# Nanobody swaps against a Hyphomonas DUF1579 protein

The target, a DUF1579 domain-containing protein from Hyphomonas, or possibly one domain of it: MITRLLGTYTGTGTWFEDSGRTCRYVISQTITRTPDGFRFAFHHTFENDDPEVDAVFDMVWSTGPLFLLKAGGTELGRGYVLDGFCHYTVELPGNLVEVSCLKTETGLKVWGSASRNKAGHAIAWTETLTG

The starting nanobody: QVQLVESGGGLVQAGGSLRLSCAASGFLDIQGAIAWYRQAPGKEREWVAAISYIRDSRKYADSVKGRFTISRDNAKNTVYLQMNSLKPEDTAVYYCYVNFFPFYWGQGTQVTVSA

Predicted starting complex, target first:
């Protein structure tokens, strides 16, 4: 049920590279209802000098709890929402991204991985959000 | 499918100007962020400039502030990097990144600045 996940959240995360490097980042994120699904919009600011991230995903319901993930109208992945839990994948050239998001009493817990970052390394992250 | 094509590189004398273009599909149709990175021979790739459509903001690395300008043409789904007052230390391959999990970029375009 998407209703439990809707909201405005802020918090922090840490990514971990297979090289042993890590970086902390600050997060703002909204999850809002749209006519045919819901929208994830998020902004990340990193402790290193990496440029900030702004992204918007439109999730479009397909069957029951299942959705397609789109960015700019382009289908990039798919996922599902059940009982305050959301999981999705994104396939990019040379990179498989997987993300899980769980509604907690105070906000969201998020974790994910990508098979390749901009330096060519596998990366994983955790995020704790309040909202 | 996200696709990025950089163009506009070349050889230019110090003090000159170039405009790089990044033609993209996918994230340029939404309110994401696009960034330029560069990599000189033997050096790590470094961030140069970024534009966020969502926040209507532009940001620059200290080494290029006042000389480089990032902009977007929404009708063409193209992001530009106007590079003025070029210096030999700006010599690098310039890459356009879609800053979605910062994990996708184009093939790059070479900029060479002669003394």
């Amino acid at each position: 049920m998407i209703t439990r996940l809707l909201g405005t959240y802020t918090g922090t995360g840490t990514w971990f590279e297979d090289s042993g490097r890590t970086c902390r980042y600050v997060i703002s994120q909204t999850i809002t209802r749209t006519p045919d699904g819901f929208r994830f919009a998020f902004h990340h600011t990193f402790e290193n000098d990496d440029p900030e991230v702004d992204a918007v995903f439109d999730m479009v319901w397909s069957t029951g709890p299942l959705f397609l993930l789109k960015a700019g109208g382009t289908e990039l992945g798919r996922g599902y929402v059940l009982d305050g839990f959301c999981h999705y994948t994104v396939e990019l050239p040379g990179n498989l991204v997987e993300v899980s998001c769980l509604k907690t009493e105070t906000g969201l817990k998020v974790w994910g991985s990508a098979s390749r970052n901009k330096a060519g390394h596998a990366i994983a992250w955790t995020e704790t959000l309040t909202g | 499918q996200v696709q990025l094509v950089e163009s506009g590189g070349g050889l230019v004398q110090a003090g000159g100007s170039l405009r790089l273009s990044c033609a993209a599909s996918g994230f340029l149709d939404i309110q994401g962020a696009i960034a330029w990175y560069r990599q000189a021979p033997g050096k790590e790739r470094e961030w140069v400039a970024a534009i966020s459509y969502i926040r209507d903001s532009r940001k620059y690395a200290d080494s290029v502030k006042g000389r480089f300008t990032i902009s977007r043409d929404n009708a063409k789904n193209t992001v530009y990097l106007q590079m003025n007052s070029l210096k030999p230390e700006d010599t690098a391959v310039y890459y356009c990144y879609v800053n979605f999990f910062p994990f996708y970029w184009g093939q790059g375009t070479q900029v060479t600045v002669s003394a």

The site is mostly β-strand with a few adjoining loops, and it offers both acidic and hydrophobic side chains. All structures and binding effects here are computed estimates, untested by experiment. Residues are numbered sequentially along each chain, without an antibody scheme.

Each mutant carries swaps in the nanobody and is compared with the incumbent, the best design so far. The first incumbent is the starting sequence, which has no reliable modeled pose.

## Ala33→Lys

Ala33 lies in CDR1 and, without a pose, has no assignable partners. Putting lysine here is a predicted loss. The mutant also fails to dock convincingly, so contacts cannot tell us why, and the alanine stays.

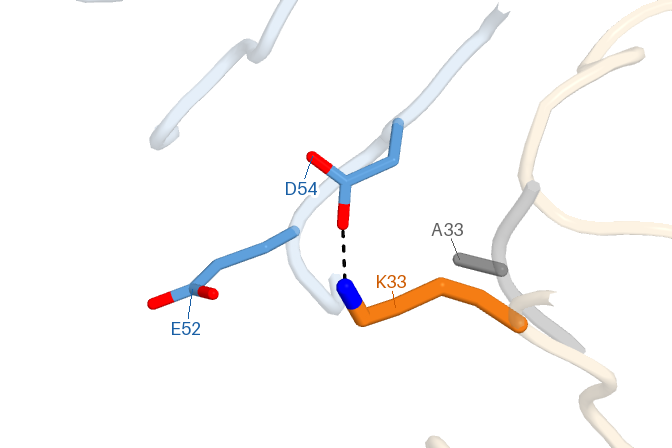
Ala33→Lys near target Glu52 and Asp54, with the old side chain gray, the new one orange and target residues blue. In every panel, a dashed line is a polar contact in that particular model; some don't hold up in repeat predictions, and the text doesn't count them.

## Asn99→Phe/Phe103→Pro

These swaps move an aromatic ring earlier in CDR3 and introduce a proline, at positions with no established contacts. The mutant is inferior by the score. Its placement remains uncertain, and neither swap can be blamed individually.

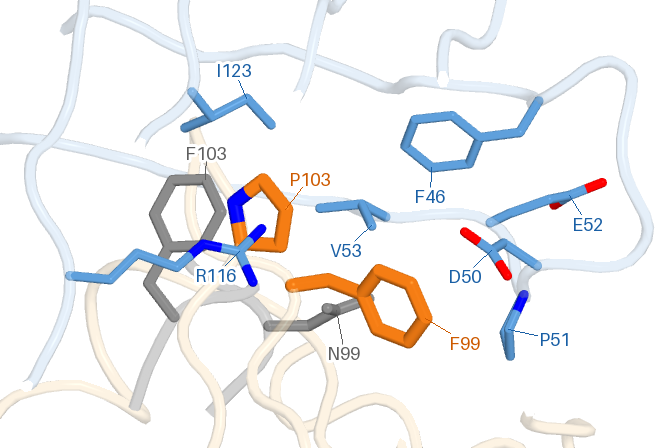
Asn99→Phe/Phe103→Pro with target residues including Phe46, Pro51, Val53 and Ile123.

## Phe100→Trp

Tryptophan enlarges another CDR3 ring whose partners are still undefined. Predicted binding is about the same. The extra aromatic surface does not settle the pose, and the starting sequence remains the incumbent.

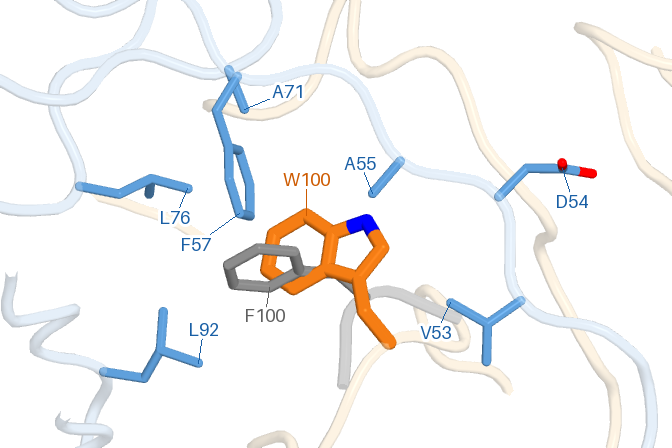
Phe100→Trp with target residues including Phe57, Leu76 and Leu92.

## Gln31→Leu/Pro102→Val

Gln31 in CDR1 and Pro102 in CDR3, neither with known contacts, both become branched hydrophobic residues. The pair is predicted to bind better and becomes the incumbent.

There is now a pose to read. Leu31 has no consistent partner, while Val102 grazes target Asn95, Ala114 and Asn117. Removing proline may let CDR3 take a more suitable shape, although the two swaps are not tested separately.

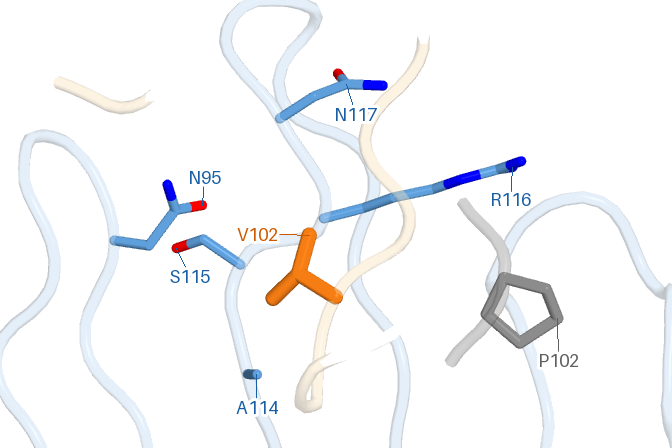
Pro102→Val near target Asn95, Ala114 and Asn117, with the old binder laid onto the new pose.

## Arg55→Thr

Arg55 in CDR2 lies against target His43 and Asp54, hydrogen-bonding to the first and forming a salt bridge with the second. With threonine, the nanobody is predicted to bind worse. The pose becomes unreliable, probably because a short, neutral side chain supplies neither the reach nor the charge. Arginine stays.

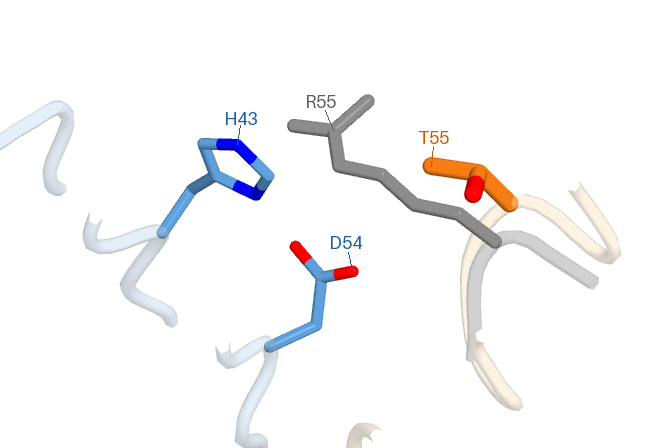
Arg55→Thr beside target His43 and Asp54.

## Phe101→Asp

Phe101 in CDR3 rests on target Phe57, Val97 and Trp125. Aspartate brings a large predicted loss, and no dependable pose survives. The likely cost is twofold: the ring's packing disappears, and a carboxylate would have to shed water to sit among nonpolar groups.

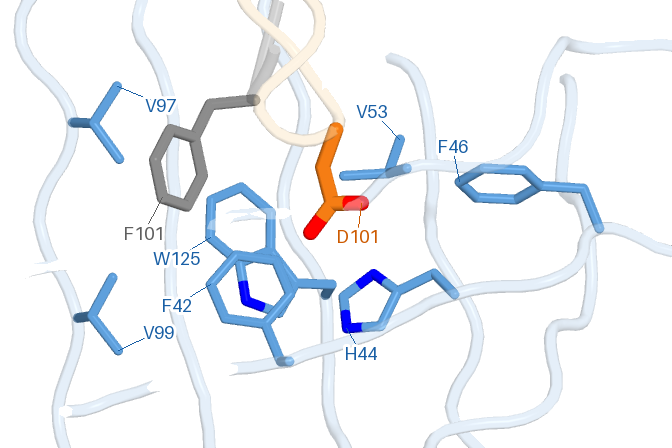
Phe101→Asp with target residues including Phe42, Val97 and Trp125.

## Phe100→Leu

In the incumbent, the neighboring Phe100 packs against target Phe57 and Leu92. Leucine leaves the score essentially level and is not adopted. It only brushes target Phe42, Val53, Ala55 and Leu92. Together with the tryptophan result, this suggests some freedom in the size of the hydrophobe here.

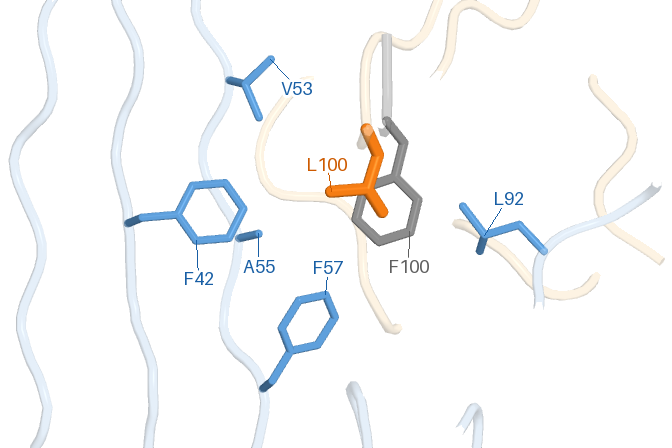
Phe100→Leu among target Phe42, Val53, Ala55, Phe57 and Leu92.

## Asp29→Glu

Asp29 in CDR1 makes no persistent target contact, and glutamate lengthens it while keeping the charge. There is no appreciable predicted change. Glu29 just reaches target Gly72, while binder Tyr97 loses its packing on target Asp50. The position looks peripheral, and the incumbent stands.

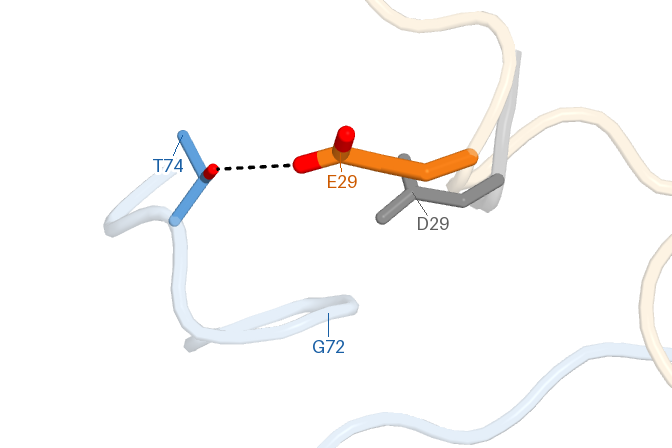
Asp29→Glu near target Gly72 and Thr74.

## Phe101→Leu

This swap offers a smaller hydrophobe to target Phe57, Val97 and Trp125, the partners of binder Phe101. The mutant is far inferior by the score and cannot be placed with confidence. Being nonpolar is apparently insufficient here: leucine probably lacks the reach and flat surface to cover the patch.

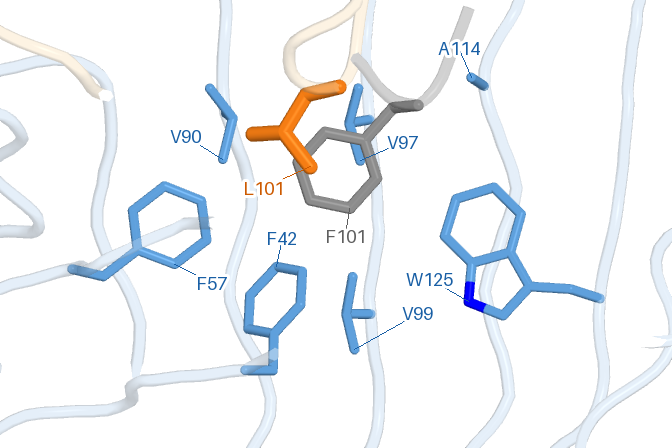
Phe101→Leu with target residues including Phe57, Val90, Val97 and Trp125.

## Arg55→Thr/Asn99→Val

Here the arginine that engages target His43 and Asp54 is replaced along with CDR3's Asn99, which leans on target Val53. The result is a predicted loss, again without a settled pose. Threonine alone has a similar effect, so we learn only that valine does not rescue it.

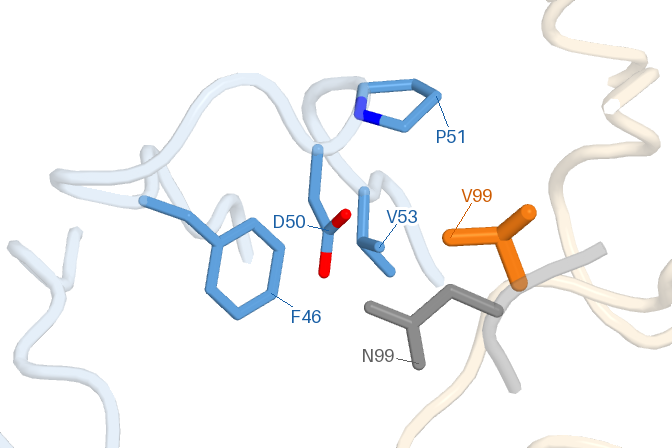
The Asn99→Val swap near target Phe46, Asp50, Pro51 and Val53.

## Ile30→Leu/Phe101→Met

Ile30 in CDR1 touches target Ala71 and Leu76, while Phe101 covers target Phe57, Val97 and Trp125. The double mutant is predicted to bind worse and is dropped.

It does hold a pose. Met101 keeps the ring's partners and adds target Val90 and Leu92, but Leu30 retains only Ala71, and binder Asn99 leaves target Val53. Methionine's length may suit the patch better than leucine's, though its own cost cannot be separated from that of the CDR1 swap.

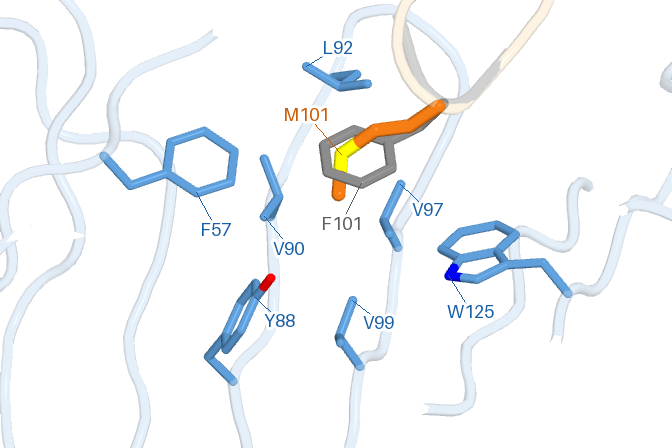
The Phe101→Met swap with target residues including Phe57, Val90, Leu92, Val97 and Trp125.

## Ser52→Asp

Ser52 in CDR2 hydrogen-bonds to target Asp54. With aspartate in its place, predicted binding is much worse and the docking becomes uncertain. The swap replaces a hydrogen-bond donor with a negative charge facing another carboxylate, so repulsion is the likely explanation.

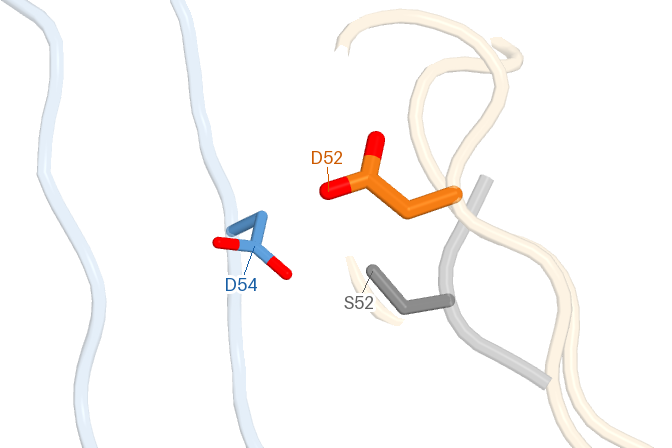
Ser52→Asp beside target Asp54.

## Ala33→Asn

Ala33 now has a defined partner, target Pro51. The asparagine mutant is superior by the score and takes over as incumbent.

Asn33 packs on target Val53 and Asp54 and hydrogen-bonds to the Asp54 backbone. Elsewhere, binder Phe100 gains target Leu76, while binder Tyr97 gives up its hydrogen bond and packing with target Asp50. A compact amide seems well matched to this strand's backbone. Lysine may have been too long, though it was tried before there was a reliable pose.

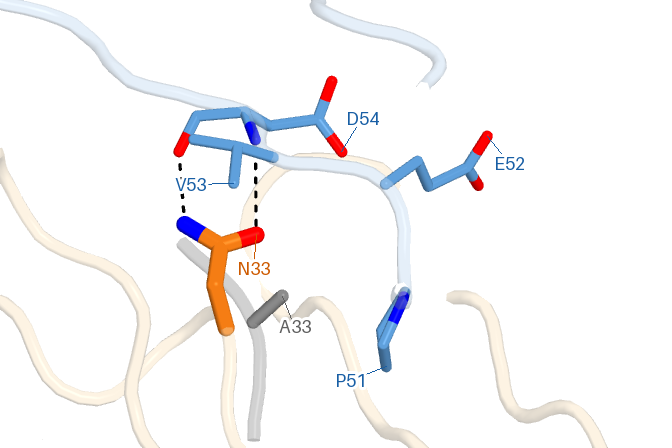
Ala33→Asn alongside target Pro51, Glu52, Val53 and Asp54.

## Tyr104→Gln

Tyr104, at the end of CDR3, makes only glancing contact with target Leu92. Glutamine gives a predicted loss, so tyrosine is kept.

Gln104 skims target Leu92 and Pro93, but the whole pose shifts. Binder Ala35 and Tyr37 leave target Pro51, and Phe100 leaves target Leu76. New contacts from binder Tyr37 and Tyr97 to target Lys118, and from Arg55 to target His43, evidently do not compensate. The tyrosine may help by supporting the loop's shape.

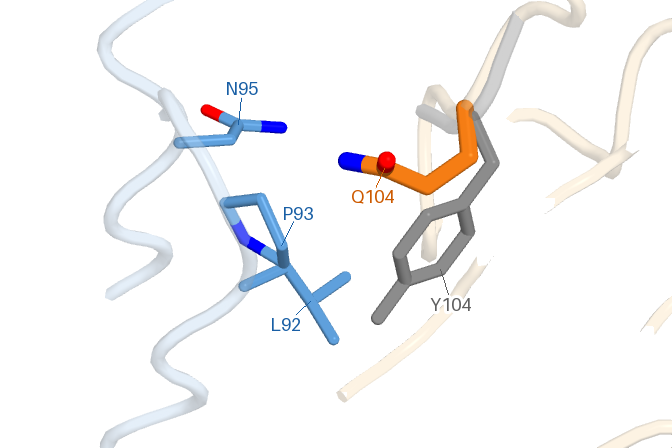
Tyr104→Gln near target Leu92, Pro93 and Asn95, with the old binder laid onto the new pose.

## Ser52→Thr/Tyr53→Ala

In CDR2, Ser52 hydrogen-bonds to target Asp54, whereas Tyr53 has no stable partner. Swapping both yields a large predicted gain and a new incumbent.

Thr52 preserves the hydrogen bond and adds packing against target Glu52. The backbones of binder Ala53, Ile54 and Arg55 now all hydrogen-bond to target Asp54, although Arg55 no longer packs on it. This resembles a nest, in which successive backbone NH groups cradle an anion. Threonine may brace the turn, or removing the tyrosine may let it close; the credit belongs to the pair.

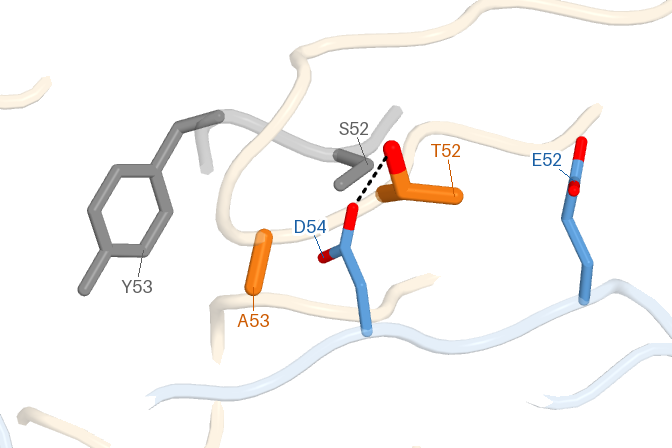
Ser52→Thr/Tyr53→Ala beside target Glu52 and Asp54.

## Asp29→Leu

Asp29 by now lightly touches target Thr74. The leucine mutant is predicted to bind better and is carried forward.

Leu29 itself has no lasting contact. Binder Leu31 gains target Ala71 and framework Trp47 hydrogen-bonds to the backbone of target Asp49, while binder Phe27 releases target Leu76 and Pro93. Since glutamate made little difference earlier, shedding negative charge near an acidic site may help, as may a rearranged CDR1. The contacts do not settle the cause.

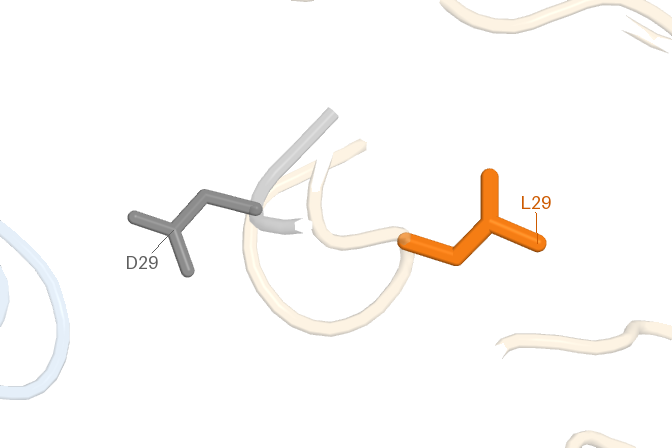
Asp29→Leu, with the old binder laid onto the new pose and no target residue close enough to draw.

## What this target wants from a binder

The best design overall is the last incumbent: QVQLVESGGGLVQAGGSLRLSCAASGFLLILGNIAWYRQAPGKEREWVAAITAIRDSRKYADSVKGRFTISRDNAKNTVYLQMNSLKPEDTAVYYCYVNFFVFYWGQGTQVTVSA

It carries Asp29→Leu/Gln31→Leu/Ala33→Asn/Ser52→Thr/Tyr53→Ala/Pro102→Val. It is predicted to bind far better than the start, with a confidently modeled interface.

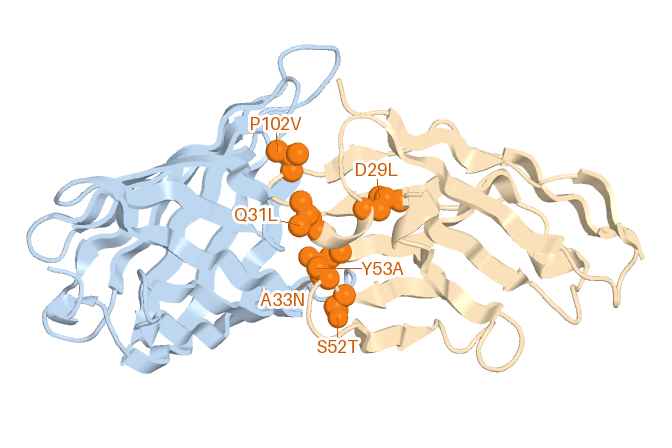
The final complex, with the target pale blue, the binder pale orange and side chains that differ from the start as orange spheres.

The predictions favor a polar grip on target Asp54. Binder Asn33 bonds to its backbone, while Thr52 and the main chain of binder residues 53 to 55 surround it with hydrogen bonds. That argues for a compact amide at 33 and a hydroxyl at 52 paired with a small residue at 53. Arginine is preferred to threonine at 55, although its final hydrogen bond comes from the backbone. Nearby, binder Lys59 forms a salt bridge with target Glu52, and binder Ala35, Tyr37, Trp47 and Ala50 enclose target Pro51.

They also favor hydrophobic CDR3 side chains on the target's nonpolar strands. Phenylalanine is the best residue tried at binder position 101, finally covering target Phe57, Val90, Val97 and Trp125. Position 100, against target Phe57, Leu76 and Leu92, appears more tolerant of size. Binder Phe103 meets target Trp15 and Ile123, and Val102 rests on target Asn95.

In the binder, the models argue against an acid at 52 or 101, leucine at 101, and trading Tyr104 for glutamine. They prefer leucine to aspartate at 29, so even positions with little direct contact deserve attention.